Designing a minibinder against an Oryzias galectin

A methionine near the N terminus of the target, a galectin from Oryzias, lay where a strand and a helix of the 66-residue starting minibinder met the target's surface.

Target sequence: MAPNMVIQNMPFKVGQTVAIAGTNTPNAANFSVNIGHNDENYALHLNPRFDACGQRNTIVCNSLEKGCWKEEVFPGGFGFFKGKNFKIIIKLTCGGFLITLPDGFQFTFPNRLHSDEYSYFCFVGDVSIRSVEIY

Starting binder: MIKLKVEVKRYENPNQVIFTLSLKFGDKNGKIIITFNGVKSEEEFEKRKKEWEKVLKRYLKKLEKK

Predicted complex (target, then binder):
């Protein structure tokens, strides 16, 4: 599926936090937030699934490395609602991504690409993004 | 000093809107590009443009403050 929205050349560095605010569509099946170098290299693929790929209300995380998906991680939590606004908070550290879901559930995902900076964002699926703020 | 210019372009492909932000930082130049797919009406295009011009301007202000 092609991205709804792509941001290129916006630096997100170790030590920074990004706040992503958006809205899920009324009949959302799933969406993803992707952070990396380009469309073949995602350091973070964050995929909330309302009802998709045989999973319901499940968070799936992965990396995309030279066009190849790697090992999926199922951190738990969810915190998204069809047709409702959300805010996701992601801090980048040397060790990985500290992710805070809208309900406050937190988990980490390893920095598998080992970069101290990523500048590519894309957003796919049943979502409309209102803001992306790095601080 | 960051020199800031915000440009919005609509391509002949009616499903794409590109926001171009050109940054100059000392002797360096950068360009942030935002692409929207699936824009289906002039009304939706103007809404997206207005929203994301504000987002980019806030981002630029934060860069100017260091």
């Amino acid at each position: 599926m092609a991205p709804n929205m792509v941001i290129q050349n916006m630096p997100f560095k170790v030590g920074q936090t990004v706040a992503i605010a958006g809205t899920n569509t009324p009949n959302a099946a799933n969406f993803s937030v992707n952070i990396g170098h380009n469309d073949e290299n995602y350091a973070l693929h964050l995929n909330p699934r309302f009802d998709a790929c045989g999973q319901r209300n499940t968070i799936v995380c992965n990396s995309l490395e030279k066009g190849c998906w790697k090992e999926e991680v199922f951190p738990g939590g969810f915190g998204f609602f069809k047709g409702k606004n959300f805010k996701i908070i992601i801090k980048l550290t040397c060790g990985g991504f500290l992710i805070t879901l809208p309900d406050g559930f937190q988990f980490t995902f390893p920095n598998r690409l080992h970069s101290d900076e990523y500048s590519y964002f894309c957003f796919v699926g049943d979502v409309s993004i209102r803001s992306v703020e790095i601080y | 000093m960051i020199k800031l210019k915000v440009e919005v372009k609509r391509y002949e492909n009616p499903n794409q809107v590109i926001f171009t932000l050109s940054l100059k930082f000392g002797d360096k130049n950068g360009k942030i590009i935002i692409t929207f797919n699936g824009v289906k009406s002039e009304e939706e295009f103007e809404k997206r443009k207005k929203e994301w011009e504000k987002v980019l301007k806030r981002y630029l202000k934060k860069l100017e403050k260091k």

The binder's third strand paired with the target's N-terminal strand through backbone hydrogen bonds, placing I34 and F36 against that methionine, M5. The binder's helix reached target M5, M10 and the strand from I129 to E133. All structures and outcomes here were predicted by computer, and none was checked by experiment. Each variant was made from, and compared with, the best design up to that point, called the parent. Replacements always refer to the binder.

1. I32L+F36H+N37G changed strand residues that touched target M10, touched M5, and hydrogen-bonded to P3 and N4, respectively. The variant ranked far lower and could not be placed reliably on the target. A more polar ring beside M5 or a flexible glycine may have loosened the strand, but the effects could not be separated.

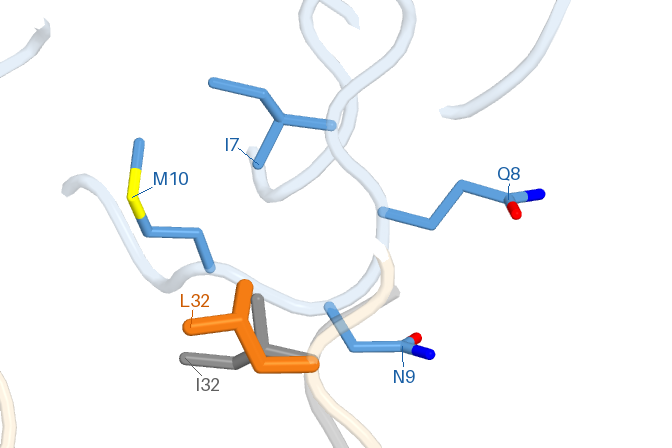
Binder I32L near target I7, Q8, N9 and M10, with the old side chain gray, the new one orange and target residues blue. These views use one predicted model apiece and draw its polar contacts as dashes; only those that persist from model to model count as bonds in the text.

2. In I33E+R48N+Y59F, the original isoleucine paired with the backbone of target Q8, the arginine grazed S128, and the tyrosine rested on M10. Computed binding went down sharply, leaving no dependable model of the complex. Glutamate suits strands less well than isoleucine, which was one possible cause.

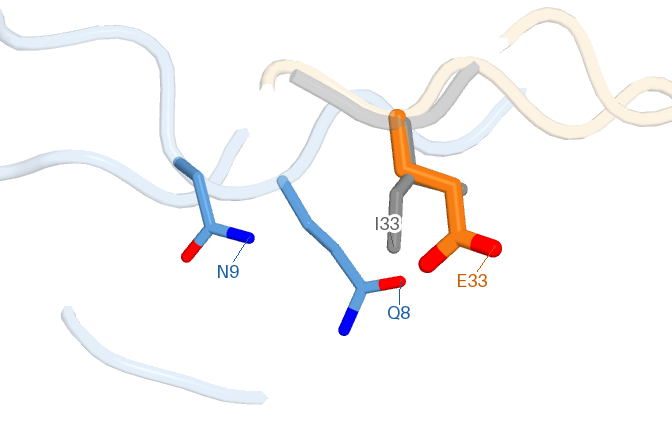
Binder I33E beside target Q8 and N9.

3. I32Y+I33Q+T35Y altered a residue lying against target M10 and the backbone partners of Q8 and V6. This was a much poorer predicted binder. Its position on the target was uncertain, so crowding by the new aromatic rings remained a guess.

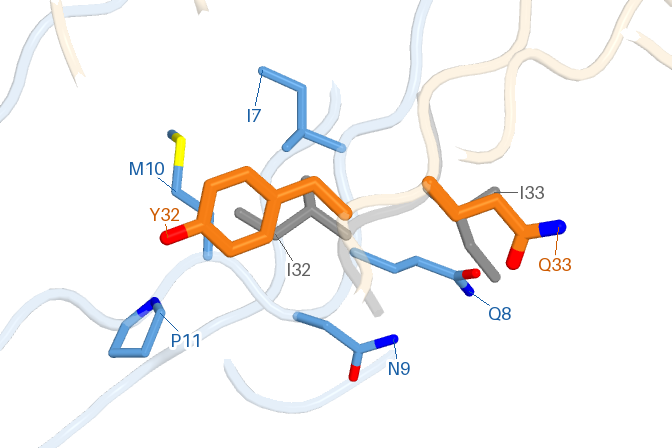
Binder I32Y+I33Q with target I7 through P11.

4. F36M+V55Y replaced the side chains touching target M5 and S131. The pair was predicted to impair binding severely, and no trustworthy arrangement emerged. Methionine may have filled the ring's space poorly, or tyrosine may have been too large for the valine's site.

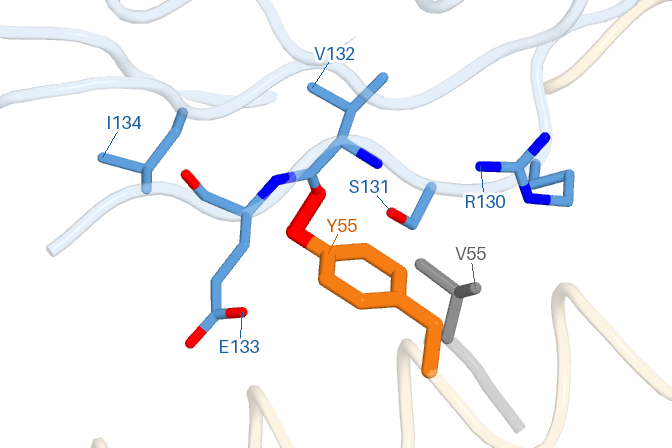
Binder V55Y facing target R130 through I134.

5. I33T+E51R+K62R involved the backbone partner of target Q8, a glutamate with no lasting target contact, and a lysine salt-bridged to E133. Computed binding went up, and the variant became the parent. T33 and R62 preserved the earlier interactions, while R51 now lay against target R130 despite their like charges. That added packing, or arginine's broader charged group at E133, may have helped, but no replacement was isolated.

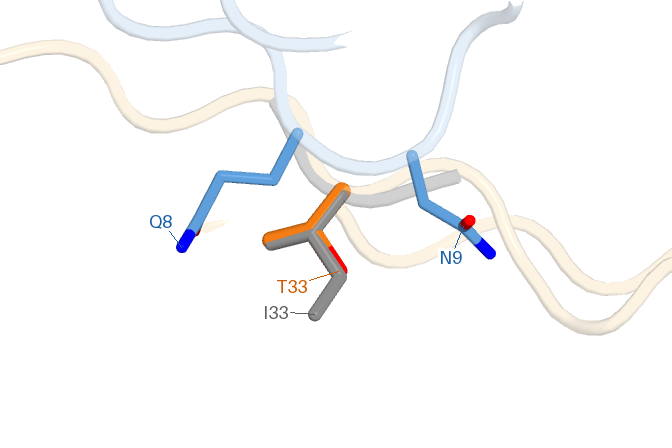
Binder I33T next to target Q8 and N9.

6. T35I+R48L changed the backbone partner of target V6 and a helix residue that did not steadily touch the target. The variant ranked higher and was carried forward. I35 kept the pairing, L48 made no lasting contact, and binder N37 lost its packing against target N4. The contacts did not explain the gain, although isoleucine's preference for strands might have contributed.

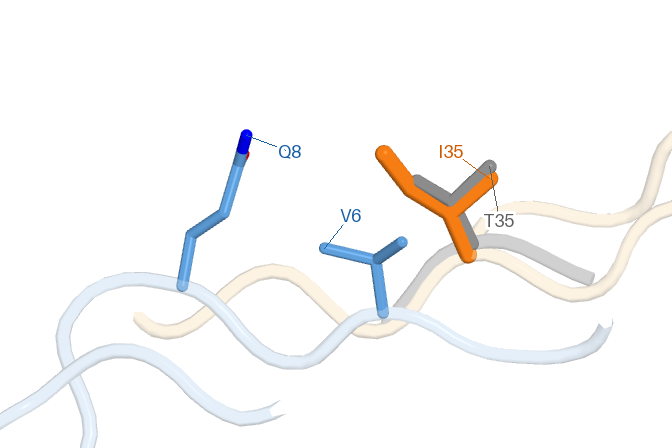
Binder T35I with target V6 and Q8.

7. F36D+V55I exchanged the ring on target M5 and the valine on S131. Predicted binding fell steeply. D36 still met M5 and I55 also reached E133, but binder W52 lost target I129 and R130 while gaining I7. A charge beside the nonpolar methionine was probably costly, and new contacts elsewhere did not appear to compensate.

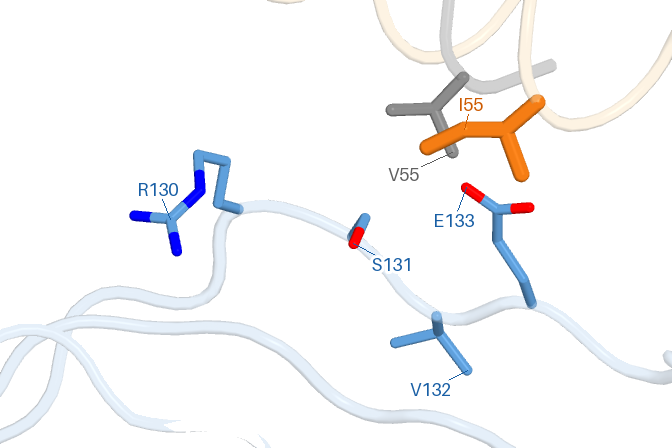
Binder V55I opposite target R130 through E133.

8. K31L+V55I replaced a lysine whose backbone hydrogen-bonded to target N9, along with the valine touching S131. The result was a far poorer predicted binder. Both interactions survived, so the contacts offered no explanation.

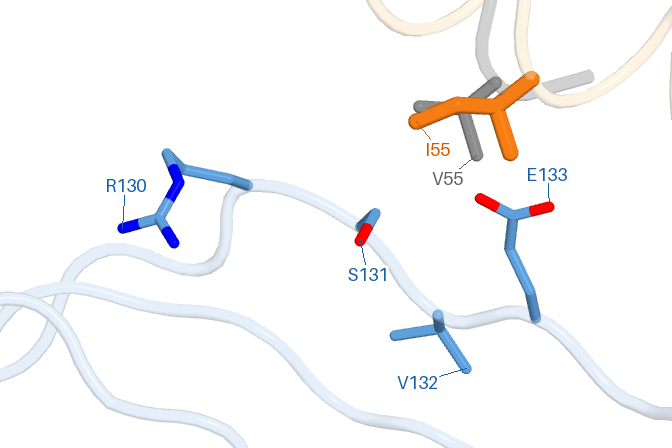
Binder V55I with target R130, S131, V132 and E133.

9. K31L+K57E+K66E removed three lysines, of which only K31 engaged the target steadily, at N9. The variant ranked far below the parent. L31 retained the backbone bond, and neither glutamate formed a stable contact. The drop in positive charge could have mattered, but nothing local accounted for the loss.

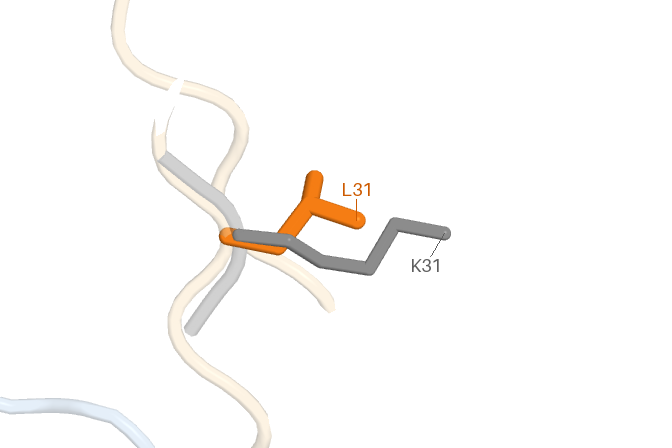
Binder K31L, with no target residue near enough to draw.

10. K31L+F36D+V55I combined replacements at the residues meeting target N9, M5 and S131. Computed binding dropped greatly. Those contacts persisted and binder Y59 gained target P11 and I134, yet W52 traded partners as in variant 7. The repetition suggested that the helix sat differently on the target.

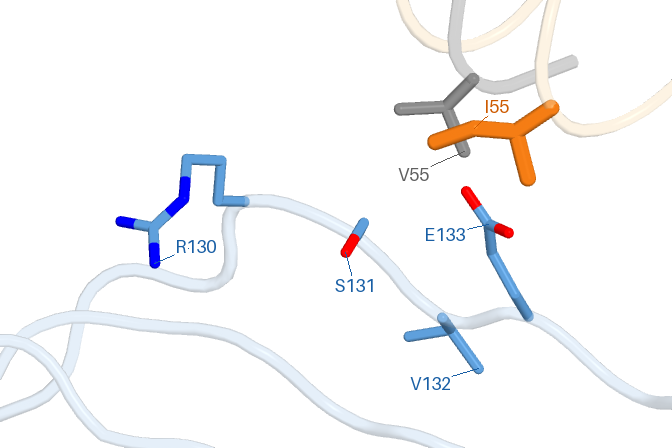
Binder V55I alongside target R130 through E133.

11. I2L+F36D+K66E changed the ring against target M5 and two residues without steady target contacts. It was predicted to impair binding heavily. D36 remained by M5, and binder W52 again left target I129 and R130 for I7. This shift occurred without V55I and was absent from variant 8, pointing to aspartate as its likely source.

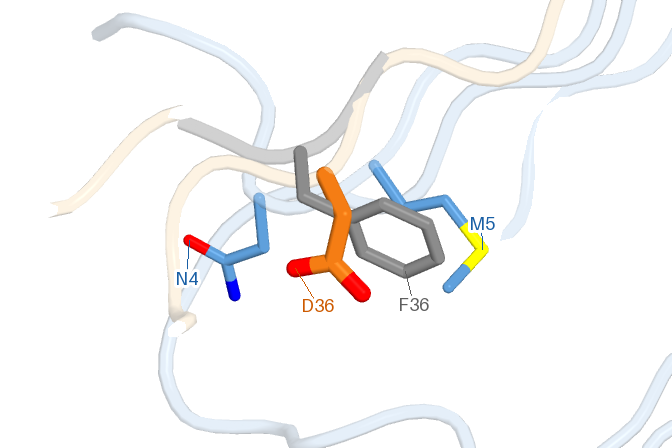
Binder F36D beside target N4 and M5.

12. I35R+F36Q altered the backbone partner of target V6 and the neighboring ring on M5. The variant ranked much lower. R35 kept the pairing and added packing with V6, and Q36 touched M5, but binder W52 lost target R130. Even an uncharged polar group may have been a poor substitute for phenylalanine.

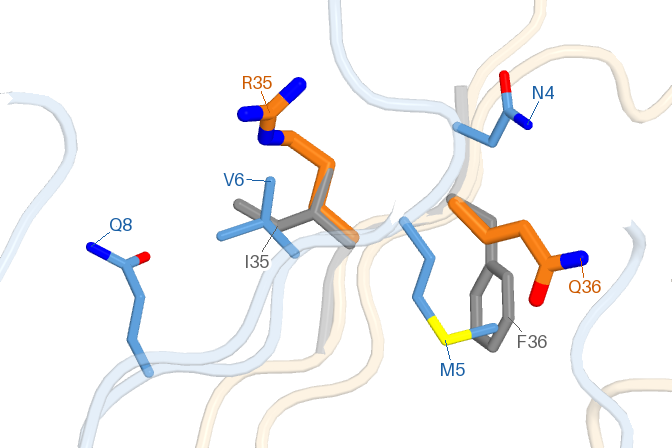
Binder I35R+F36Q with target N4, M5, V6 and Q8.

13. K31L+F36K replaced the residues bonded to target N9 and resting on M5. Computed binding went far down. Both contacts remained, and binder Y59 gained target I134. Together with the earlier variants, this suggested that position 36 needed phenylalanine's shape and nonpolar face, although K31L could also have contributed.

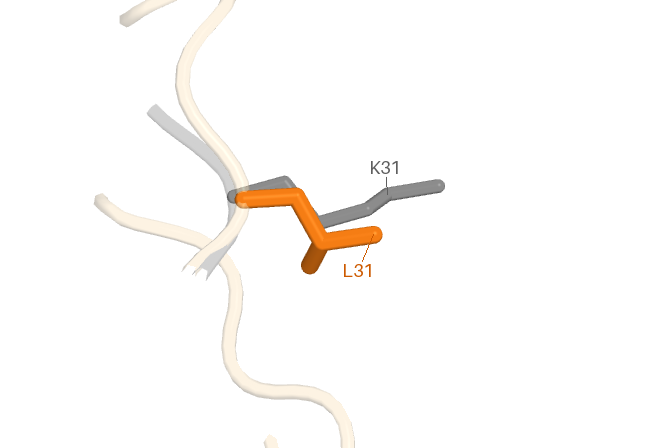
Binder K31L, with no target residue within drawing range.

14. V55T+R58N changed the helix residues that touched target S131 and formed a salt bridge with E133. This was a much poorer predicted binder. T55 only brushed R130 and S131, and N58 made no lasting contact. Short, neutral asparagine could not supply the salt bridge, and looser packing at 55 plausibly added to the cost.

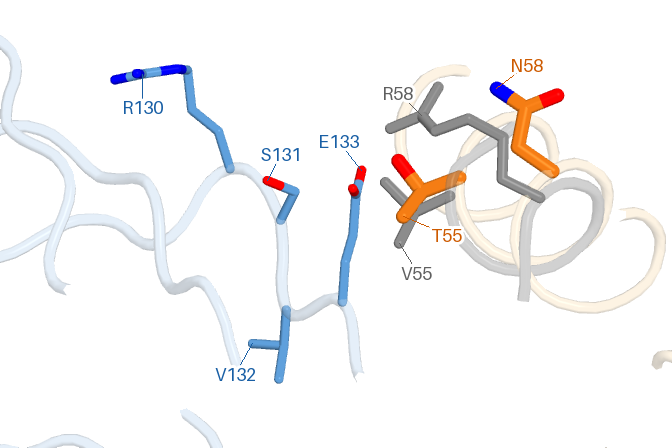
Binder V55T+R58N facing target R130 through E133.

15. I34W+N37E replaced an isoleucine lying on target M5 and I7 and an asparagine hydrogen-bonded to P3 and N4. Predicted binding declined sharply. W34 extended to target M10 and V132 as well, while E37 held N4 but lost the bond to P3. The tryptophan may have crowded the interface, or the missing hydrogen bond may have mattered.

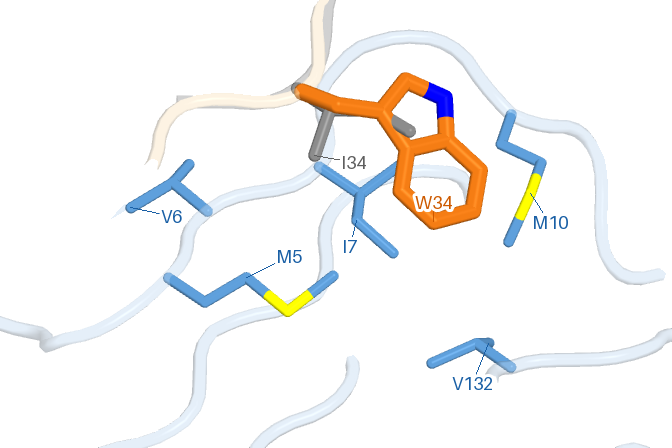
Binder I34W among target M5, V6, I7, M10 and V132.

16. G30I+I32Q changed a glycine with no steady target contact and the isoleucine against M10. The pair was predicted to improve binding, giving a new parent. I30 grazed target N9, and Q32 lay against N9 and hydrogen-bonded to its backbone. Glutamine's amide may have secured this end of the strand, and replacing glycine may have stiffened it.

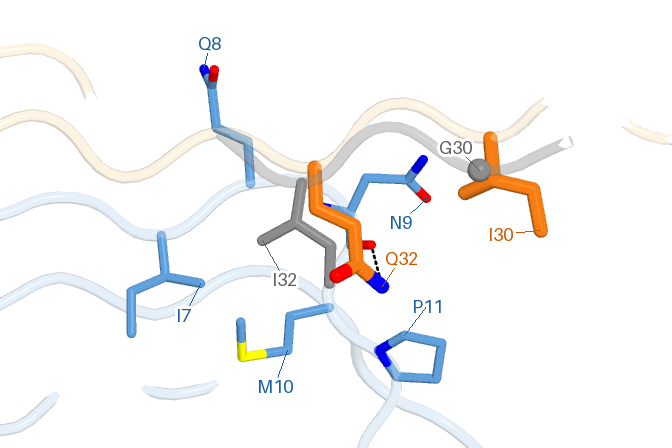
Binder G30I+I32Q near target I7 through P11.

17. I2L+K31L+Q32I altered a residue outside the interface and the two hydrogen-bonded to target N9. The variant ranked lower. L31 kept its backbone bond, whereas I32 gave up N9 and returned to target M10. This fit a useful role for glutamine, although every earlier variant containing K31L had also lost ground.

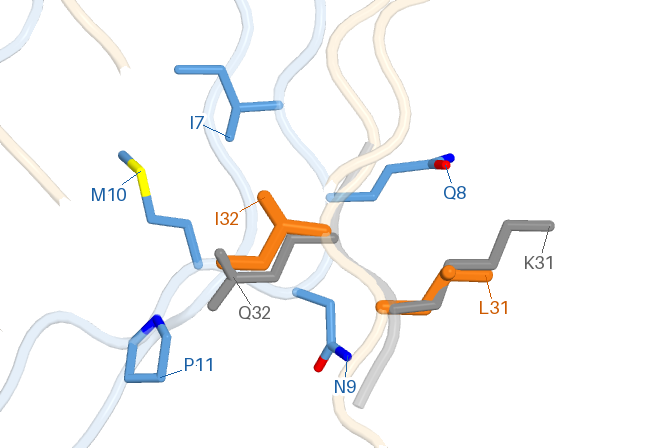
Binder K31L+Q32I near target I7 through P11.

18. P14K+W52E+Y59R replaced a loop proline outside the interface, the tryptophan spanning target M5 and I129 through V132, and the tyrosine on M10. Computed binding fell greatly. E52 had no stable target contact, R59 only skimmed M10 and V132, and binder V55 lost S131. Exchanging broad aromatic surfaces for charges probably undid much of the helix's packing.

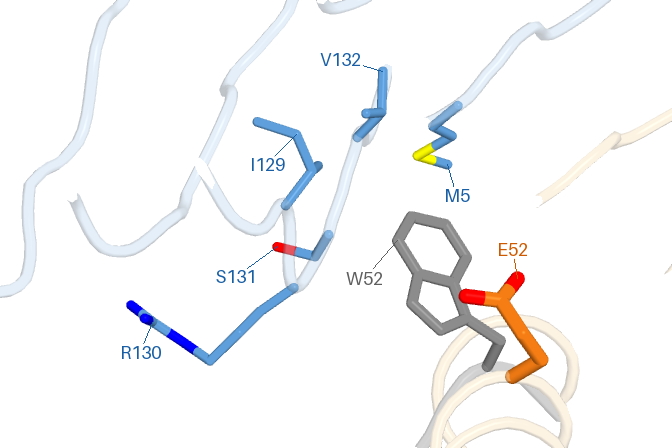
Binder W52E with target M5 and I129 through V132.

19. F36D+K57E changed the ring on target M5 and a lysine lacking a steady target partner. The variant ranked far lower, with no reliable binding geometry. The result was consistent with aspartate being unsuited to the methionine's surroundings, though K57E may have shared the responsibility.

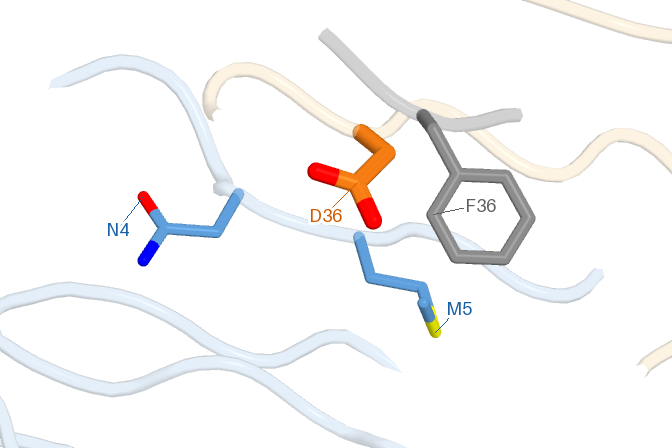
Binder F36D next to target N4 and M5.

The best design overall was variant 16, a far better predicted binder than the start, with a confidently modelled interface. It carried G30I+I32Q+I33T+T35I+R48L+E51R+K62R.

Final binder: MIKLKVEVKRYENPNQVIFTLSLKFGDKNIKQTIIFNGVKSEEEFEKLKKRWEKVLKRYLKRLEKK

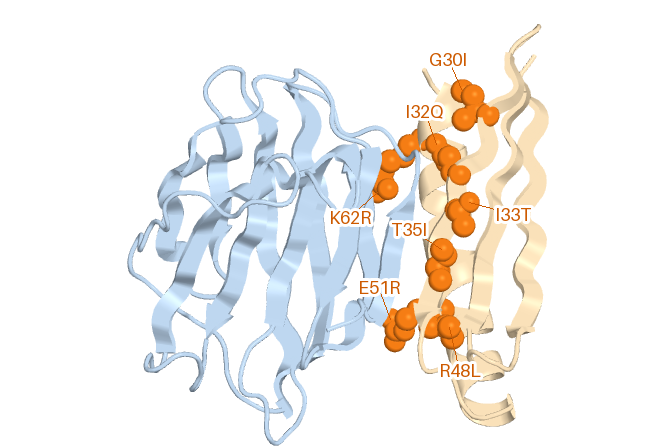
The whole final complex, with the target pale blue, the binder pale orange and side chains that differ from the start as orange spheres.

The predictions favored a binder strand paired along target N4 to N9, with the beta-branched, strand-forming T33 and I35 opposite Q8 and V6. Amide side chains suited its ends, where binder Q32 and N37 reached the backbones of target N9 and P3. Between them, the favored core was nonpolar: binder I34, F36 and W52 around target M5, with Y59 on M10. On the helix, the best design held a compact V55 against target S131, long, positive R58 and R62 against E133, and R51 alongside R130.

The predictions disfavored variants that replaced F36, put charges in place of the helix aromatics, enlarged I34, altered V55, removed the R58 salt bridge or carried K31L. Because replacements always came in groups, these preferences were inferences, best supported at position 36. Extra contacts alone did not ensure better predicted binding, and the gains came when the core around target M5 was kept and the positions around it were changed.